The target is a phosphopantetheine-binding protein from Alphaproteobacteria.

Target sequence: MSAVTADDVRAVLAEFLNATHGDGAYSPADLADDCDLLLSGMIDSLGMLSLVETLQQRFGEELDFEELDPEDMTVVGPLASFVVERVAG

Starting nanobody, numbered sequentially along the chain: EVQLLESGGGLVQPGGSLRLSCAASGRTSSIRVMAWFRQAPGKERELVSEIYRSGDTNYADSVKGRFTISRDNSKNTLYLQMNSLKPEDTAVYYCNALAVINGRLGLYWGQGTLVTVSS

Predicted structure:
């Protein structure tokens, strides 16, 4: 069984944020679907690139962001769903 | 691809003002975030300000209230209005864009423009 879930993606997002901030403040449950990682200030433009590289490495899939609405690429829920769909696909 | 060209740097006295410009060309419709970073001698490059596609902005604490980021979409130009300049603002200022090109996320940098604040 190797199916990837949205919660698996949230766990990687939380791990990334904790490594970036170094305080262990984030859990997957703290990352609401409507949370925008850039607008909230949790990451900056450099952080977003690093996050995408982390997701691709961890889940073994290239992410084609032309298939995702531009406003959704930084939002937790839509981003997690996008990753799940690409891995399942 | 995206090309970024900064201008507007120079020497200014403390308390003075400068306006930096960054002209973007190439696949500018692919840009999602534009930003200013700076790097002082012997220090790491740090974020100054970002402007998102939505028009929302973010600022480093050290520049809030003094610097204003803005964008003219008709000219594909990013601006940084710097007021009440201090010697610690002395740095090379870089324009930055986060874009999606051929489905991939990428960062693009300008060449930098030097700002020197000294009496």

All structures and effects here are computed predictions, not measurements.

The binder's R32 in CDR1 rests against target P70 and M73, while the backbone of G103 in CDR3 hydrogen-bonds to target F65 and E66. Could you tell me whether R32Y/G103H improves affinity?

Prediction: No, affinity is expected to hold steady. Y32 has the same partners, and H103 keeps the backbone bonds while adding a hydrogen bond to target D64, to no evident benefit. The starting design remains the current lead.

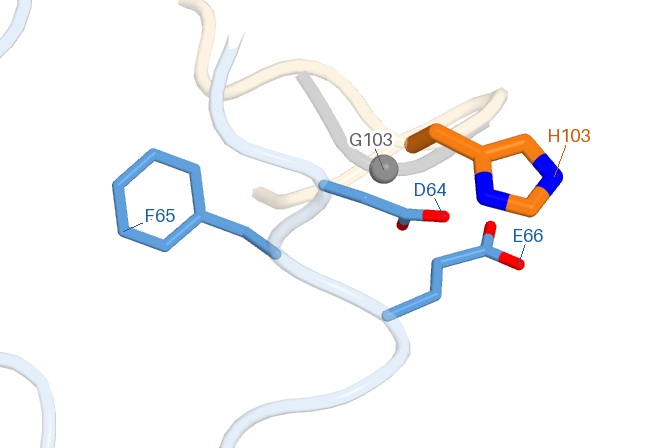
G103H beside target D64, F65 and E66, with the old side chain gray, the new one orange and target residues blue. In every panel, a dashed line is a polar contact in that particular model; only those that persist from model to model count as bonds in the text.

N102 in the binder's CDR3 only grazes target E66. Does N102G hurt or help binding?

Prediction: Neither. Glycine stays at the margin too, and the loss of the neighboring G103's backbone bond to target E66 seems to cost little.

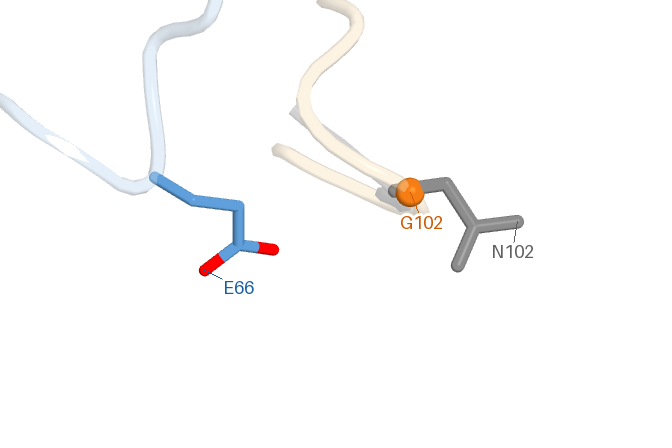
N102G near target E66.

Next to that peripheral N102, binder I101 has no lasting target contact. Which label fits I101V/N102G: beneficial, detrimental or neutral?

Prediction: Neutral. Neither residue gains a partner, and the backbone bond to target E66 again disappears. These side chains probably contribute little.

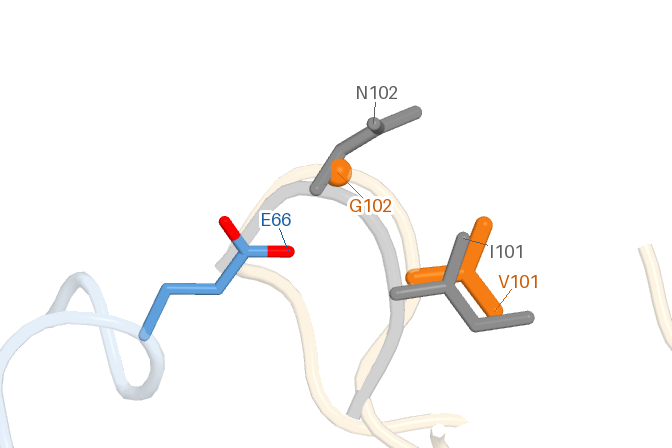
I101V/N102G with target E66.

The binder's L105, in CDR3, sits among target M48, L49, V52 and M73. Does L105V strengthen the binder's hold?

Prediction: No, modelled binding gets weaker. The mutant cannot be placed reliably on the target, so contacts offer no explanation. In this design, valine may be too short for the hydrophobic patch.

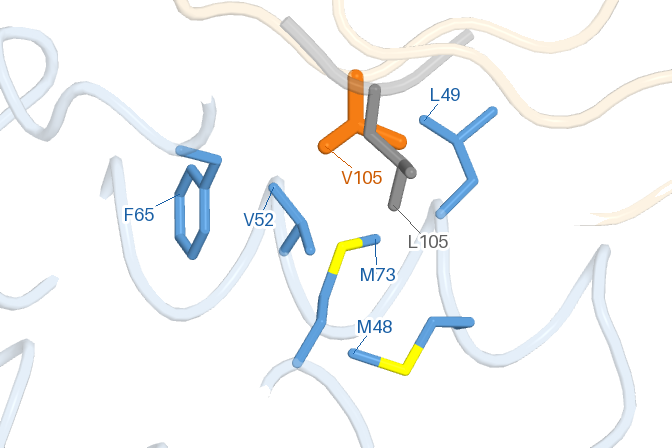
L105V with target M48, L49, V52, F65 and M73.

Y52 in the binder's CDR2 lies against target L38 and L39 and hydrogen-bonds to the L38 backbone. Quick check on Y52F: gain, loss or wash?

Prediction: Wash. The ring still meets both leucines, and binder N58 now bonds to the target L38 backbone, perhaps making up for the missing hydroxyl.

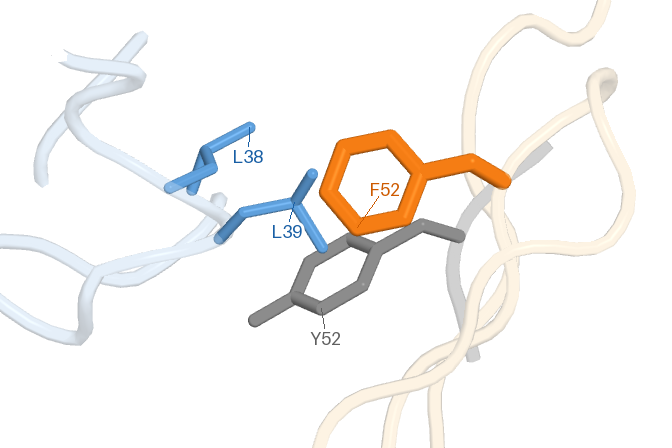
Y52F beside target L38 and L39.

Binder G103 holds target F65 and E66 through its backbone. For binding, is G103W an upgrade or a downgrade?

Prediction: A large downgrade. No dependable bound arrangement emerges. Since histidine is tolerated here, tryptophan's bulk is a likelier cause than a strict need for glycine.

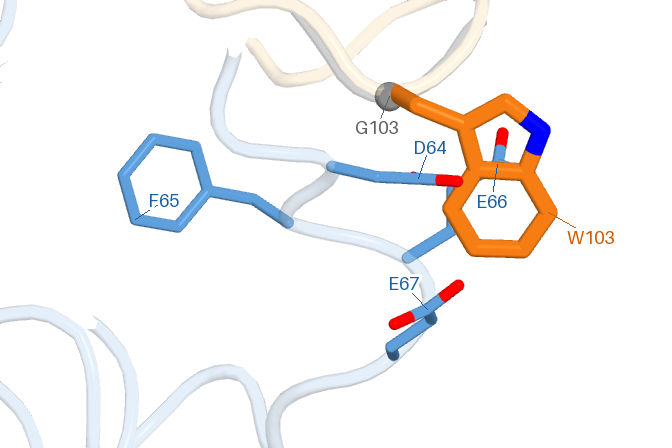
G103W laid onto the earlier design's pose, with target D64, F65, E66 and E67.

S54 in the binder's CDR2 just brushes target L39. Could you tell me whether S54E improves affinity?

Prediction: No, computed affinity is steady. The glutamate only skims target E71, and binder F37 loses contact with target L46. The position seems too peripheral for the charge to matter.

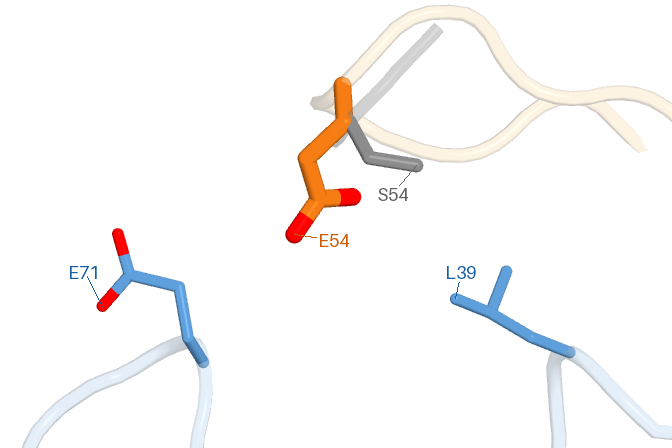
S54E with target L39 and E71.

Binder Y52 contacts target L38 and L39, whereas G106 in CDR3 has no regular partner. Does Y52F/G106V hurt or help binding?

Prediction: Neither. F52 loses the hydrogen bond but keeps both leucines, which may suffice, and V106 finds no partner. Binder V33 and E50 lose contacts with target S45 without apparent cost.

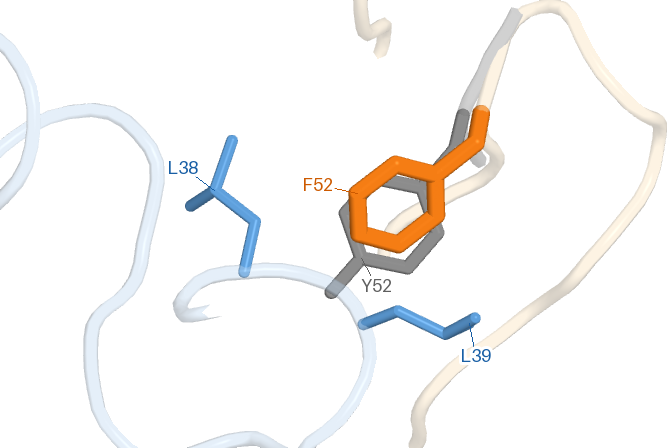
Y52F with target L38 and L39.

In the current lead, Y52 still leans on target L38 and L39 and bonds to the L38 backbone. Is Y52K beneficial, detrimental or neutral?

Prediction: Beneficial, by a wide margin, and this mutant becomes the current lead. K52 retains both leucine contacts, forms salt bridges with target D36 and E71, and hydrogen-bonds to target T74 and the E71 backbone. Lysine probably suits the site because its hydrocarbon stem covers the leucines while its charged tip reaches acids that neither aromatic ring engages.

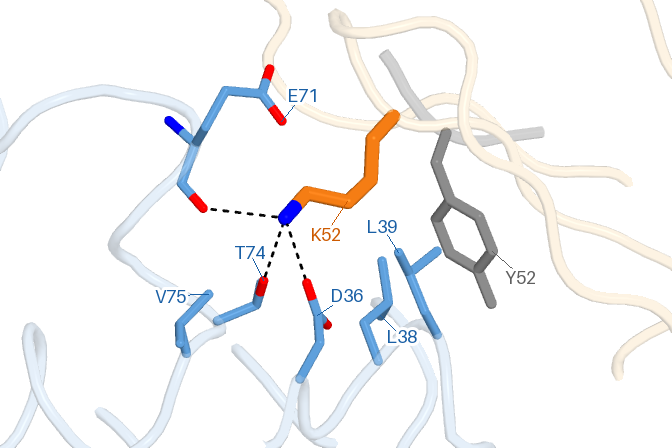
Y52K among target D36, L38, L39, E71, T74 and V75.

In the binder's CDR3, R104 now only grazes target E62, and L105 contacts target L49, V52, F65 and M73. Does R104P/L105I strengthen the hold?

Prediction: No, modelled binding stays roughly where it was. P104 brushes target L63. I105 keeps its hydrophobic partners except target M73, which binder L98 picks up, so the patch probably stays covered.

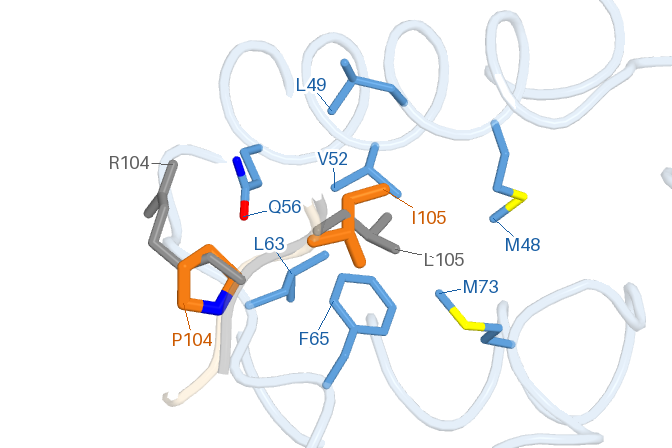
R104P/L105I with target L49, V52, L63, F65 and M73.

Binder R32 meets target P70 and M73, and L107 in CDR3 lies along target helix residues S45, L46 and L49. Is R32Y/L107D a gain, a loss or a wash?

Prediction: A heavy loss. Y32 keeps both partners, but D107 retains only target L49. A charge against leucines is the likely problem, although neither substitution is tested alone.

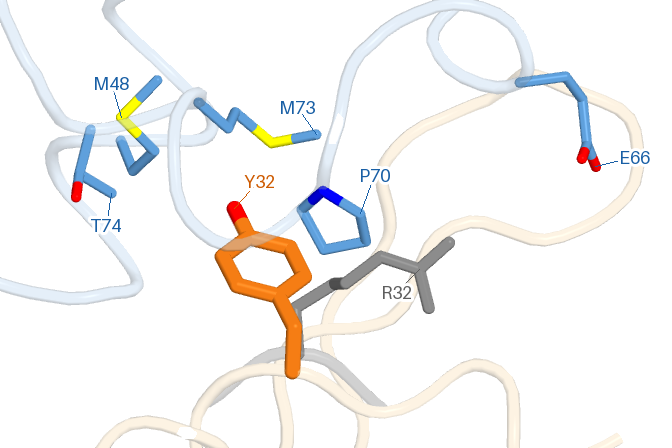
R32Y with target M48, E66, P70, M73 and T74.

Binder R32 rests on target P70 and M73, while T57 in CDR2 lightly touches target L39. For binding, is R32V/T57M an upgrade or a downgrade?

Prediction: Neither; a sideways move. V32 preserves both contacts and M57 remains marginal. Nonpolar contact at position 32 seems achievable with several shapes.

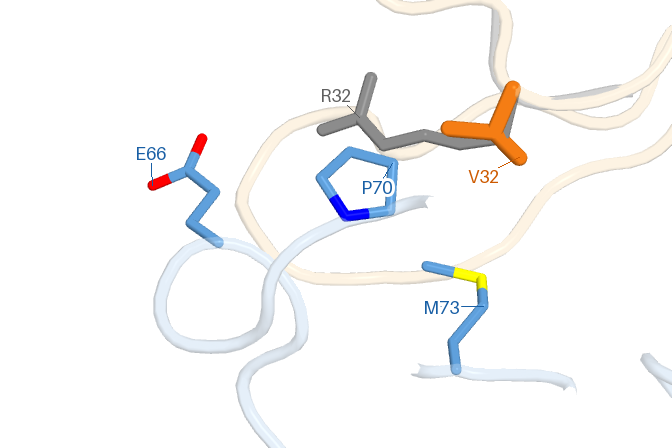
R32V near target E66, P70 and M73.

With K52 in place, binder N102 still only skims target E66. Could you tell me whether N102G improves affinity now?

Prediction: No, expected affinity is steady. Contacts are unchanged, again suggesting a dispensable side chain.

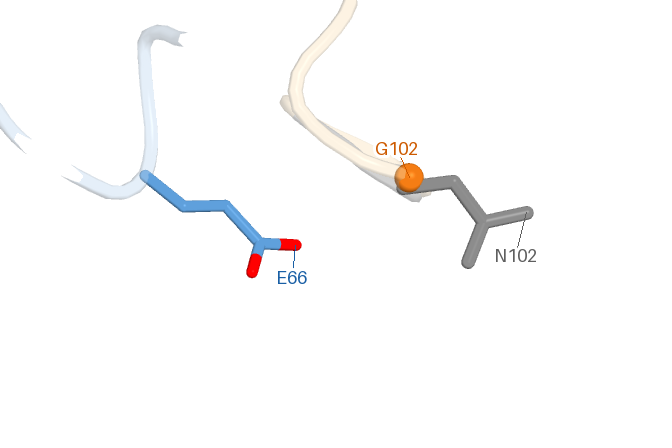
N102G beside target E66.

R53 in the binder's CDR2 makes faint contact with target P70 and E71. Does R53Y hurt or help binding?

Prediction: Neither. Tyrosine just reaches target E71, so the arginine's charge probably adds little.

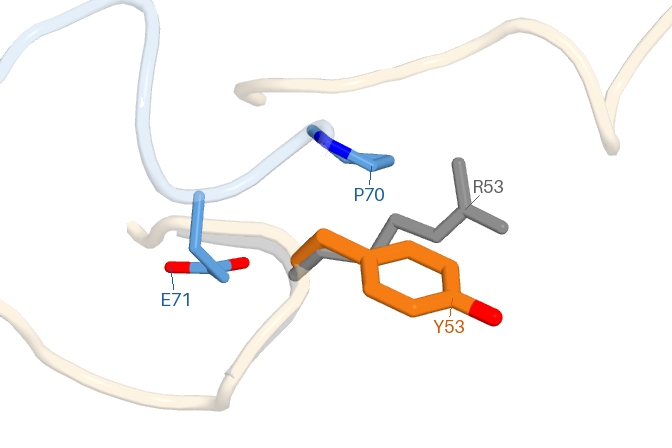
R53Y near target P70 and E71.

At the same rim, where binder R53 grazes target P70 and E71, which label fits R53K: beneficial, detrimental or neutral?

Prediction: Neutral. Lysine makes the same faint contacts. Unlike binder K52, it forms no salt bridge, which suggests that placement matters as much as charge.

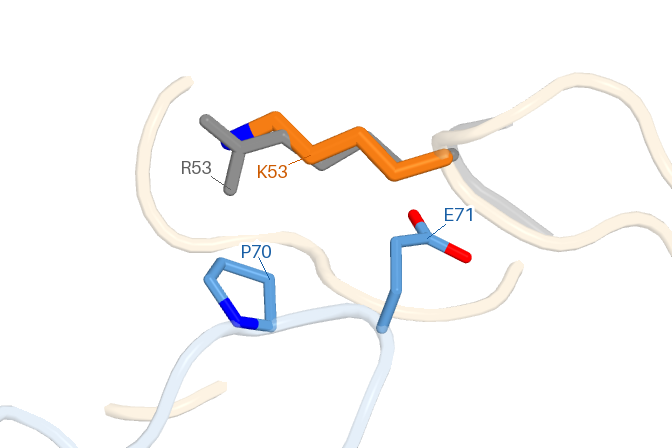
R53K near target P70 and E71.

E50 in the binder's CDR2 touches target L38 and D44 and hydrogen-bonds to the S45 backbone, while binder G103 pairs backbone to backbone with target F65. Does E50D/G103H strengthen the hold?

Prediction: Yes, it strengthens modelled binding, and both substitutions join Y52K in the current lead. The shorter D50 keeps only target L38. H103 trades the F65 bond for hydrogen bonds to target D64 and E66, and binder framework residues F37 and W109 gain contact with target L46. Histidine plausibly suits this acidic loop, but the gain cannot be assigned to either substitution alone.

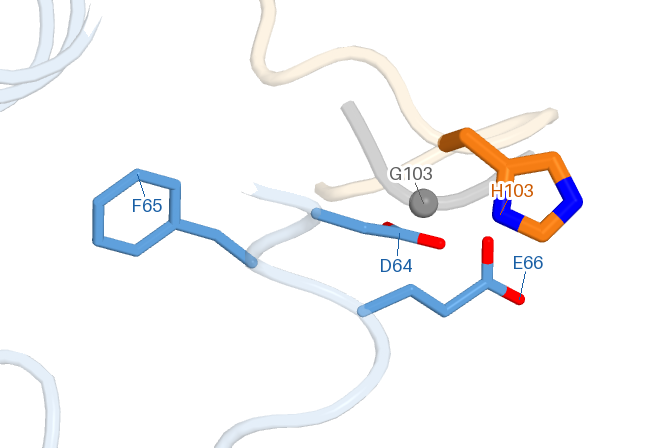
G103H with target D64, F65 and E66.

Binder L105 now lies against target L49, V52 and M73. Quick check on L105V in this background: gain, loss or wash?

Prediction: Gain, and the substitution is kept. V105 holds those partners and adds target F65, while binder L98 and V100 both reach target M73. The same substitution is predicted to weaken the starting design, so the intervening changes may seat CDR3 in a way that favors a smaller side chain.

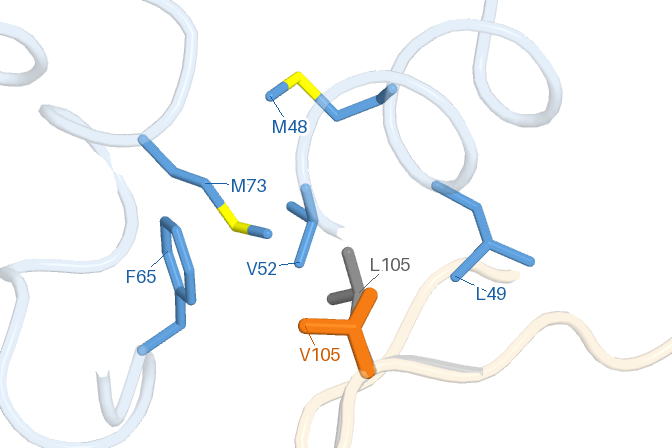
L105V among target M48, L49, V52, F65 and M73.

The best design overall carries E50D/Y52K/G103H/L105V and is predicted to bind far better than the start, with a confidently modelled interface: EVQLLESGGGLVQPGGSLRLSCAASGRTSSIRVMAWFRQAPGKERELVSDIKRSGDTNYADSVKGRFTISRDNSKNTLYLQMNSLKPEDTAVYYCNALAVINHRVGLYWGQGTLVTVSS

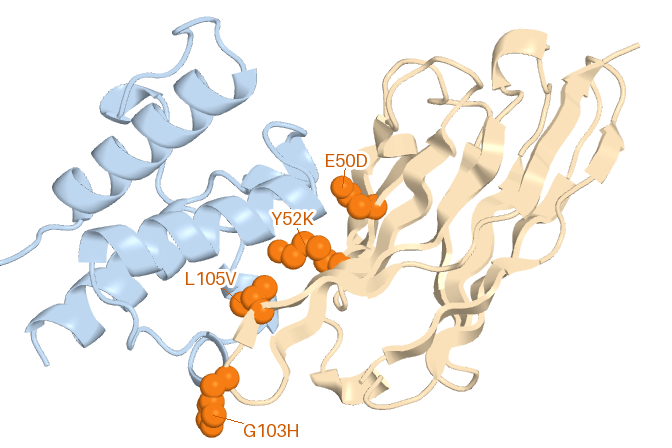
The whole final complex, with the target pale blue, the binder pale orange and side chains that differ from the start as orange spheres.

What does this target want from a binder? The predictions most clearly favor lysine at binder position 52, lying across target L38 and L39 and pairing with D36 and E71. They also favor hydrophobic CDR3 side chains, L98, V100, V105 and L107, over the target surface formed by L46, M48, L49, V52, F65 and M73. The best size at binder position 105 depends on the rest of the design, so an unfavorable substitution can merit another try after other changes.

Histidine at binder position 103, facing target D64 and E66, is favored in combination with D50. Around these, binder R32 covers target P70 and M73, binder N96 hydrogen-bonds to target S45, and the framework's F37, L47 and W109 meet the target at D44 and L46.

The predictions argue against tryptophan at binder position 103 and probably against aspartate at 107. The substitutions tried at binder positions 53, 54, 57, 101, 102, 104 and 106, mostly on the fringe of the interface, leave predicted binding about the same.